Target, a nucleotidyltransferase domain-containing protein from Eubacteriales: MIEEIRKNHRLMEREKKQIIEQRKQKAIKAANDIAAMLKEKYCVSRVVLFGSLVDGKFDDYSDIDLYVEELEEDYFAALHEAQMIAGEIEVSIACSTDVVDSMRLNIEEKGVQL

Starting binder, a 70-residue minibinder: NPEAERVARRARSLRRAEQTFIQSRWQFRQAAAHSDDEEGIERIRRLLREIRPILKPGMLTLLAAQAALA

Backbone model:
Amino acid sequence: MIEEIRKNHRLMEREKKQIIEQRKQKAIKAANDIAAMLKEKYCVSRVVLFGSLVDGKFDDYSDIDLYVEELEEDYFAALHEAQMIAGEIEVSIACSTDVVDSMRLNIEEKGVQL
Amino acid sequence: NPEAERVARRARSLRRAEQTFIQSRWQFRQAAAHSDDEEGIERIRRLLREIRPILKPGMLTLLAAQAALA
Repeated sequence: MIEEIRKNHRLMEREKKQIIEQRKQKAIKAANDIAAMLKEKYCVSRVVLFGSLVDGKFDDYSDIDLYVEELEEDYFAALHEAQMIAGEIEVSIACSTDVVDSMRLNIEEKGVQL
Repeated sequence: NPEAERVARRARSLRRAEQTFIQSRWQFRQAAAHSDDEEGIERIRRLLREIRPILKPGMLTLLAAQAALA
């Protein structure tokens, strides 16, 4: 009884880890596709991936966090199109003009330029 | 055009709200990485998940208005 419960728990944890890893890979691909779209259609000069995708704590509730430069009046059109690319994975776009210095420094130190 | 100006003001307001949310969530995540209060951290994570869907309907309405003006 106890051994069977422990075995089933280990199996469920393996399946959850596989699902999260698949979601992480989908998020990374989507982030790259979004960056290309932003540069081509919205003339964004620079896109940096930050947050859970780069610090290794990605889970079921994690979103794609992008830092962008030179995205102005078309912000919500760009965000909507990015969200269409990402599907069910939520996208957040931080604008370089709005981030505080401590956040910018963290993104420059730990982020991945796309 | 008064309608275009009204849509532009709403866009600026919603953009500010979105940027404020992103920054607040980032600040929380930095603090959580250095905290032992797992119950408090999980409670705030749950709150952030509940707030997020409330913000999205305004953004979709804005997009529709912007498309209609273009």

The target site combines a hydrophobic helical patch (Tyr75, Phe76, Leu79, His80), a strand around Ser92 and Ala94, and a surface lined by Phe50 and Met103. Acidic residues, including Asp63, Asp65, Glu72, Glu90 and Asp98, lie across it. The binder meets this site with two helices. None of these binders has been made or tested, and all structures and binding effects are computed. Each variant is compared with the parent sequence, the best design up to that point.

Is the variant with E5R, R10M, E18Q and Q19R predicted to outperform the starting binder? Yes, and it becomes the parent sequence. On the first helix, Gln18 adds a hydrogen bond to target Tyr75 and packing against Phe76. Arg19 trades the glutamine's hydrogen bonds to target Tyr75, Ile93 and Cys95 for bonds to Thr97 and a salt bridge with Asp98. Binder positions 5 and 10 make no lasting contact, so a better charge match at 18 and 19 is the likely explanation.

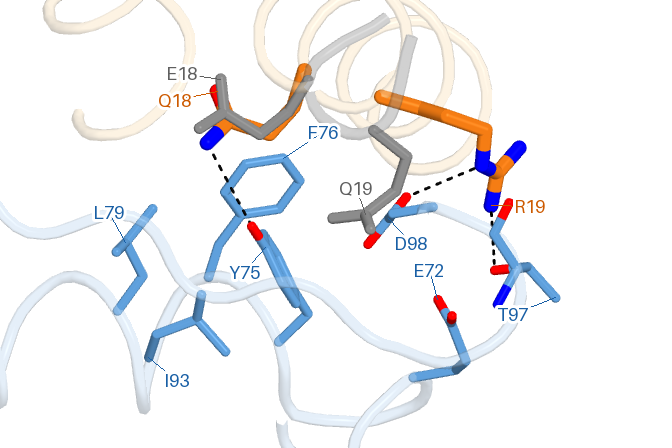
Q19R and E18Q near target Tyr75, Phe76, Thr97 and Asp98, with old side chains gray, new ones orange and target residues blue. Here and below, any dashes link polar atoms that lie close in one sampled model; the description keeps to bonds found in a majority of the models.

Do R25A, W26R, R52L and L63Q leave predicted binding better or worse? Much worse, with no reliable pose. In the parent sequence, Arg25 and Arg52 pair with target acids, Trp26 lies against target Phe50 and Met103, and Leu63 covers target Phe76. Salt bridges and hydrophobic packing are removed together, so the blame cannot be divided.

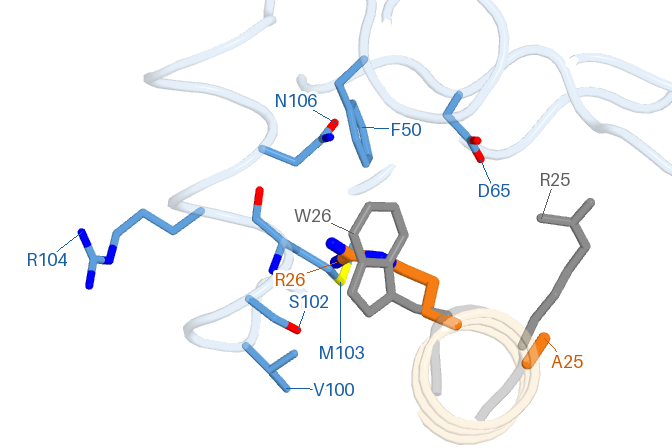
W26R and R25A overlaid on the parent pose, near target Phe50, Asp65 and Met103.

Does predicted binding rise after L14A, Q23E, E42A and R45Y? No, it falls. Glu23 loses the glutamine's hydrogen bond to the target Asp98 backbone, lacking a donor and bringing negative charge near an acid. On the second helix, Ala42 gives up a hydrogen bond to target Tyr61, and Tyr45 a salt bridge with target Asp59. Ala14 still reaches target Phe76.

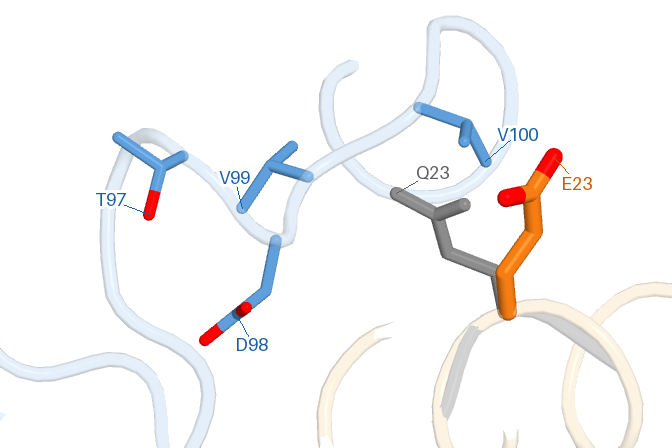
Q23E beside target Asp98 and Val100.

Which way does predicted binding move with R15N, I22N, R52K and L62I? Sharply downward. Asn15 cannot keep the arginine's salt bridges to target Glu72 and Asp98, and polar Asn22 abandons the packing on target Ala94 and Met103. Lys52 loses its predecessor's salt bridges, while Ile62 only grazes target Phe76. Any of these could contribute.

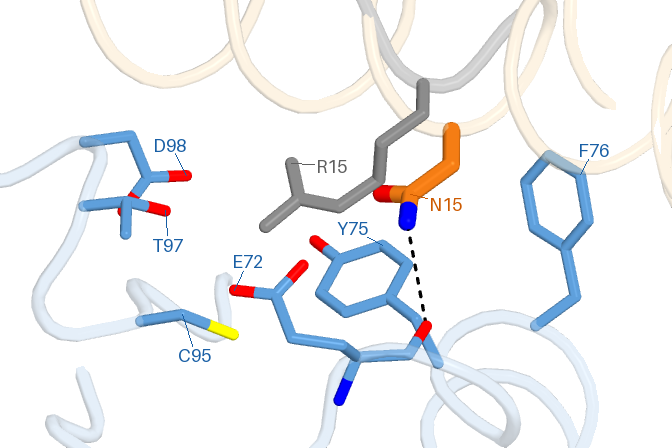
R15N near target Glu72, Tyr75, Phe76 and Asp98.

Is a variant carrying R19K, R25N, R29P and L62I expected to beat the parent sequence? No, it does far worse and finds no dependable pose. The replaced arginines paired with target Asp98, Asp63, Asp65 and Asp55, and only position 19 stays positive. Pro29, lacking a backbone hydrogen bond donor, may also distort the first helix.

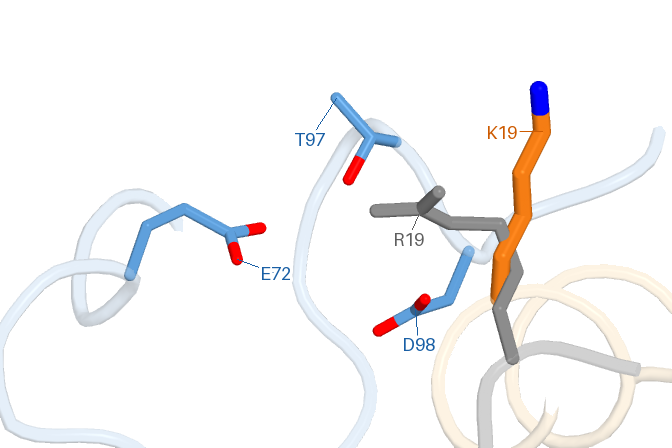
R19K overlaid on the parent pose, near target Glu72, Thr97 and Asp98.

Is modelled binding better or worse with A11L, R15Y, R49M and L63W? Far worse. Tyr15 preserves the packing on target Tyr75 and Phe76 but forfeits the salt bridges, suggesting that bulk cannot substitute for charge here. Leu11 gains contact with target Phe76 while binder Leu14 and Gln18 lose it. Trp63 no longer reaches target His80, and Met49 stays on target Tyr61.

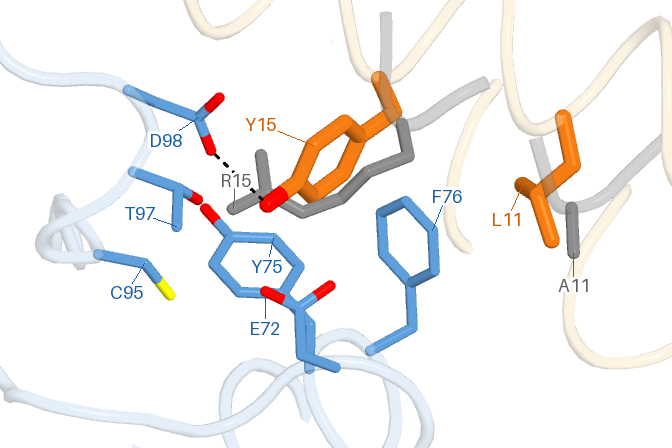
R15Y and A11L near target Glu72, Tyr75, Phe76 and Asp98.

Do R15P, Q30F, E42R and R46K raise computed binding? No, it drops steeply, and no pose is convincing. Pro15 removes the arginine's salt bridges and probably disrupts the helix. The other positions are more peripheral, although binder Glu42 had hydrogen bonded to target Tyr61.

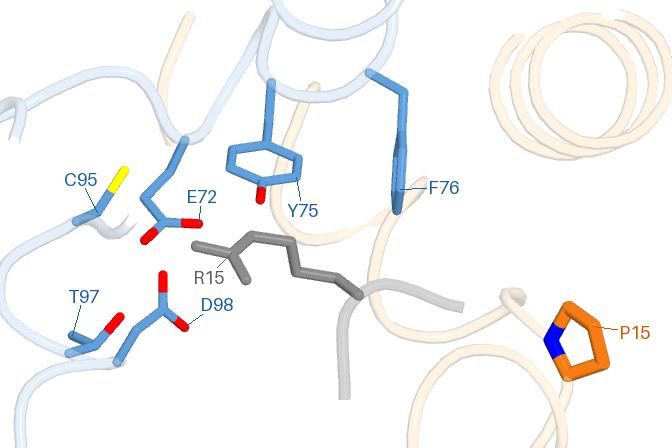
R15P overlaid on the parent pose, near target Glu72, Phe76 and Asp98.

In what direction, if any, do Q18E, R19Q, R49E and I54L shift predicted binding? Downward. Binder positions 18 and 19 revert to their starting residues and contacts, losing the Gln18 hydrogen bond to target Tyr75 and the salt bridge to Asp98. This supports their role in the earlier gain, though Glu49 also pulls away from target Tyr61. Leu54 is off the interface.

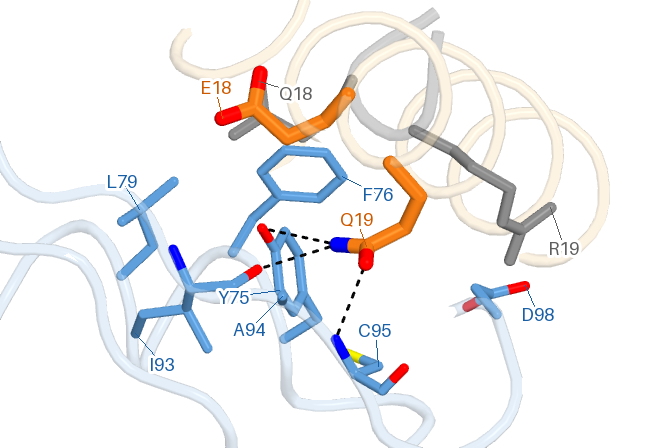
R19Q and Q18E near target Tyr75, Ile93, Cys95 and Asp98.

Is the R15N and R46V variant predicted to outperform its parent? No, it falls far short, without a trustworthy pose. Binder Arg46 has no stable target contact, so suspicion rests mainly on Arg15. Asparagine is short and neutral, apparently a poor replacement for a side chain that packs on aromatic rings and pairs with acids.

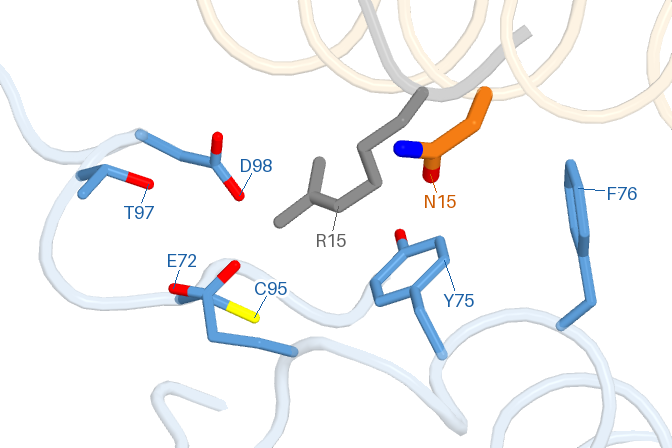
R15N beside target Glu72, Tyr75, Phe76 and Asp98.

Do R46K and R52W make expected binding better or worse? Neither; it looks about equal, and the parent sequence stays. Trp52 exchanges salt bridges to target Asp63 and Glu90 for packing on Leu79 and Ser92 and a hydrogen bond to the Val91 backbone. Lys46 reaches target Tyr61, while binder Gln18 loses its contacts. The gains and losses plausibly cancel.

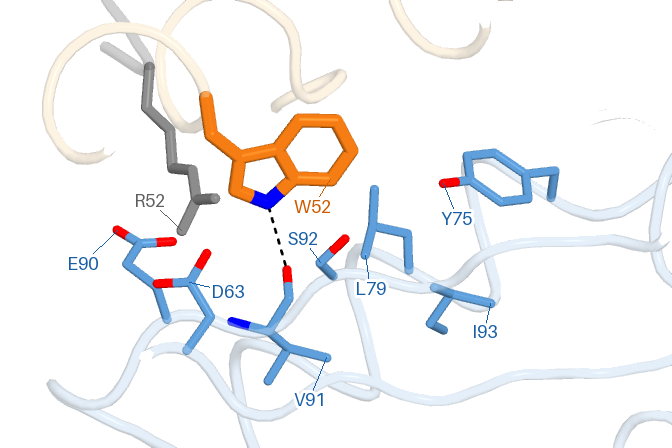
R52W among target Asp63, Leu79, Glu90, Val91 and Ser92.

Does modelled binding rise with R29F, Q30H, A33Y and R52L? No, it falls heavily, and the pose becomes uncertain. Phe29 and Leu52 cannot form the arginines' salt bridges to target Asp55, Asp63 and Glu90. Crowding from the new rings late in the first helix is also possible, but the contacts cannot settle this.

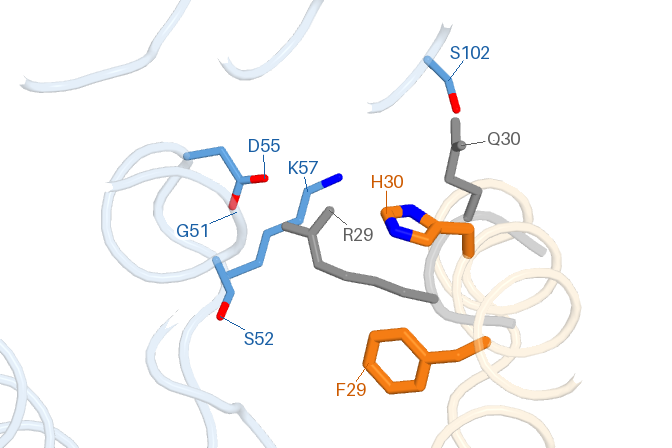
R29F and Q30H overlaid on the parent pose, near target Ser52, Asp55 and Ser102.

Which way do L14M and Q23A move predicted binding? Downward. Met14 still packs on target Phe76, but Ala23 loses the hydrogen bond to the target Asp98 backbone and scarcely reaches Val100. Binder Arg19 also loses its bond to the target Thr97 backbone. Gln23 probably helps secure this loop.

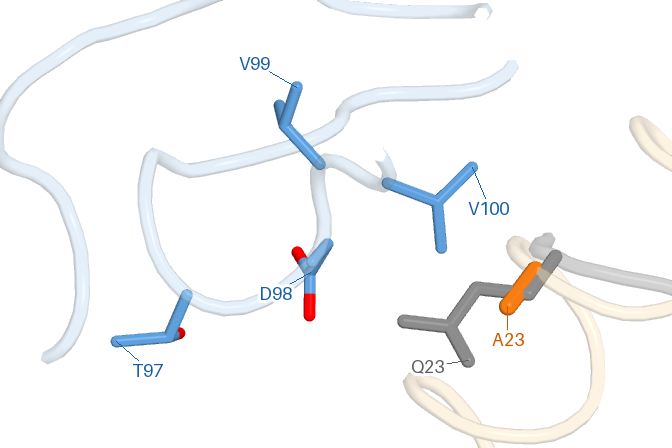
Q23A beside target Thr97, Asp98 and Val100.

Is the variant with L14N and R15F expected to bind better than its parent? No, far worse, with no credible pose. Asn14 puts a polar group where leucine met target Phe76, and Phe15 offers no charge to target Glu72 or Asp98. Both seem mismatched to this patch.

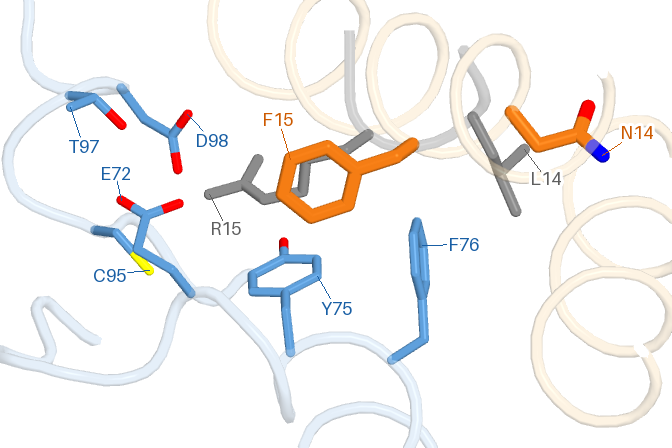
R15F and L14N near target Glu72, Tyr75, Phe76 and Asp98.

Do I54R and P57A leave computed binding better or worse? Much better, and this variant becomes the parent sequence. Neither position holds a contact with the target, before or after. Binder Lys56 gains a salt bridge to target Glu90 while binder Arg45 loses one to target Asp59, which hardly explains so large a gain. Replacing proline with alanine may steady the second helix, and Arg54 may suit the acidic target, but neither is tested alone.

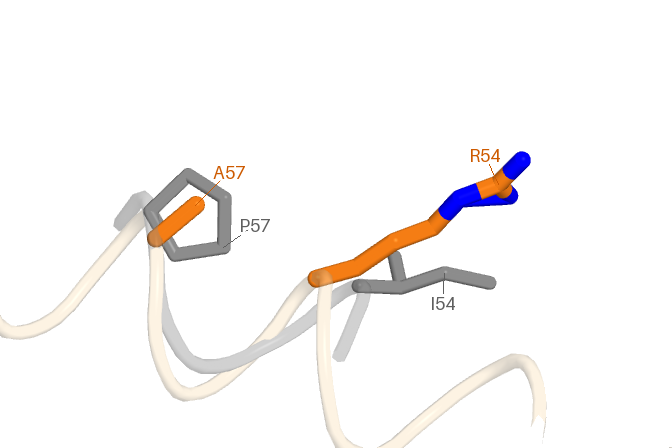
I54R and P57A, with no target residue close enough to be drawn.

Does predicted binding rise after Q27I, R29A, R45I and L60I? No, it stays flat, so these mutations are not kept. Ala29 drops the salt bridge to target Asp55, Ile45 leaves target Tyr61, and Ile27 loses a faint contact with target Val100. Ile60 still just brushes target His80. These contacts appear dispensable, though a new salt bridge from binder Arg19 to target Glu72 may compensate.

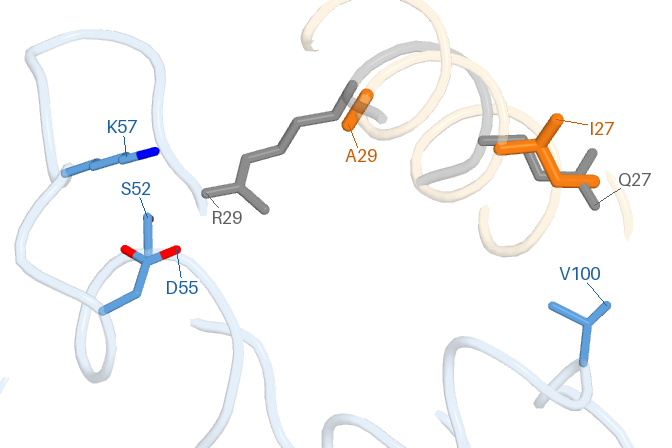
R29A and Q27I near target Asp55 and Val100.

In which direction do R15K, R25F, R29Y and E42L take modelled binding? Steeply downward, with no reliable pose. Phe25 cannot pair with target Asp63 and Asp65 as arginine does, and Lys15 keeps the charge but lacks arginine's flat guanidinium group. These are likelier causes than Leu42, at a position now out of contact, although bulky Tyr29 may contribute.

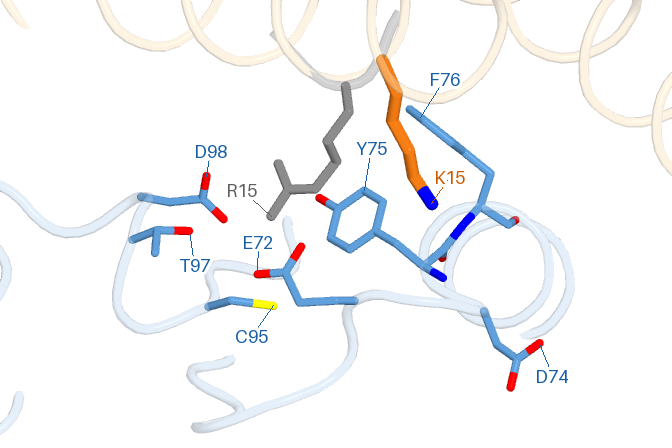
R15K overlaid on the parent pose, near target Tyr75, Phe76 and Asp98.

Is the Q27V and R29L variant predicted to outperform the parent sequence? No, it is on par and is set aside. Val27 and Leu29 make no lasting target contact. The salt bridge to target Asp55 again disappears at little apparent cost, perhaps because exposed charge pairs compete with water.

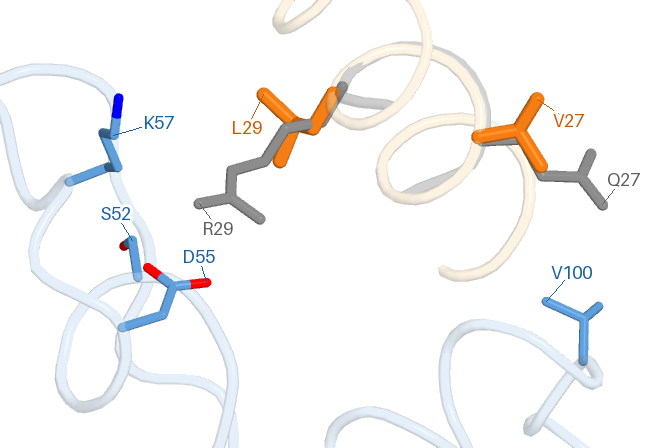
R29L and Q27V near target Asp55 and Val100.

Is expected binding better or worse with N1S, R25K, E38G and R49Q? About equal, leaving the parent sequence in place. Lys25 retains the salt bridges to target Asp63 and Asp65 and adds a hydrogen bond to Ser92, suggesting that either long basic residue serves. Gln49 rests on target Tyr61, while Ser1 and Gly38 are away from the interface.

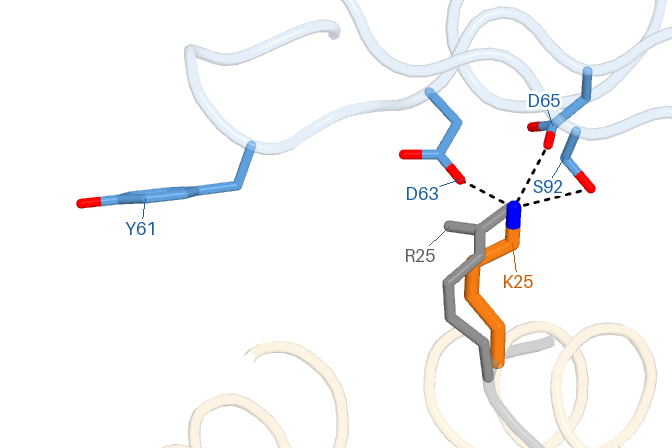
R25K among target Asp63, Asp65 and Ser92.

Do E42K and L62W raise predicted binding? No, it falls. Binder position 42 remains out of contact. Trp62 packs on target Phe76 as leucine did, but neighboring binder Leu63 loses its hold on that ring, so the larger side chain probably crowds the patch.

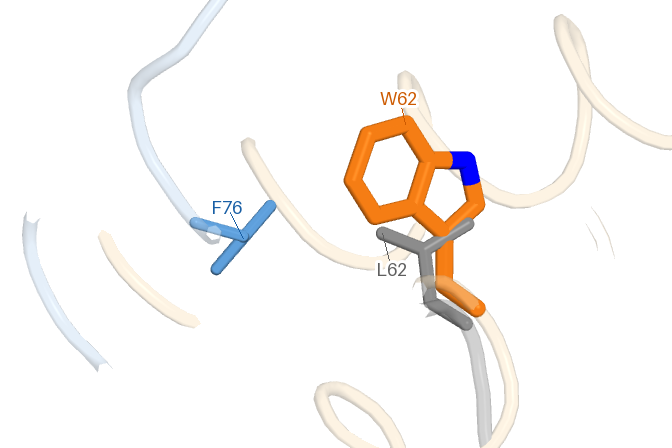
L62W beside target Phe76.

The best design carries E5R, R10M, E18Q, Q19R, I54R and P57A. It is predicted to bind far better than the starting binder, with a confidently modelled interface.

Final binder: NPEARRVARMARSLRRAQRTFIQSRWQFRQAAAHSDDEEGIERIRRLLREIRPRLKAGMLTLLAAQAALA

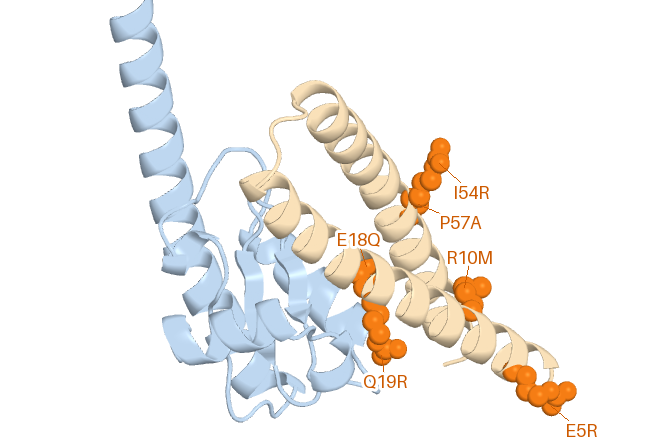
The final complex, with the target pale blue, the binder pale orange and side chains that differ from the start as orange spheres.

The predictions favor a binder that surrounds target Phe76 with aliphatic side chains and meets the target's acids with long, positive ones. Binder Leu14, Met59, Leu62 and Leu63 cover the Phe76 patch, Ile22 packs on target Ala94 and Met103, and Trp26 lies against target Phe50 and Met103. Binder Arg15 and Arg19 pair with target Asp98, supported by Gln18 on target Tyr75 and Gln23 on the Asp98 backbone. Binder position 25 suits arginine or lysine, facing target Asp63 and Asp65. Binder Arg52 and Lys56 meet target Glu90, though tryptophan is tolerated at 52, and positions 27, 29 and 45 have some freedom. Away from the interface, Arg54 and Ala57 are favored as a pair.

The models argue most consistently against replacing binder Arg15, since every variant that does so fares far worse, albeit always alongside other mutations. More tentatively, they disfavor removing the charge at binder position 25, acids at 18 or 23, prolines within the helices, and tryptophan at 62 or 63.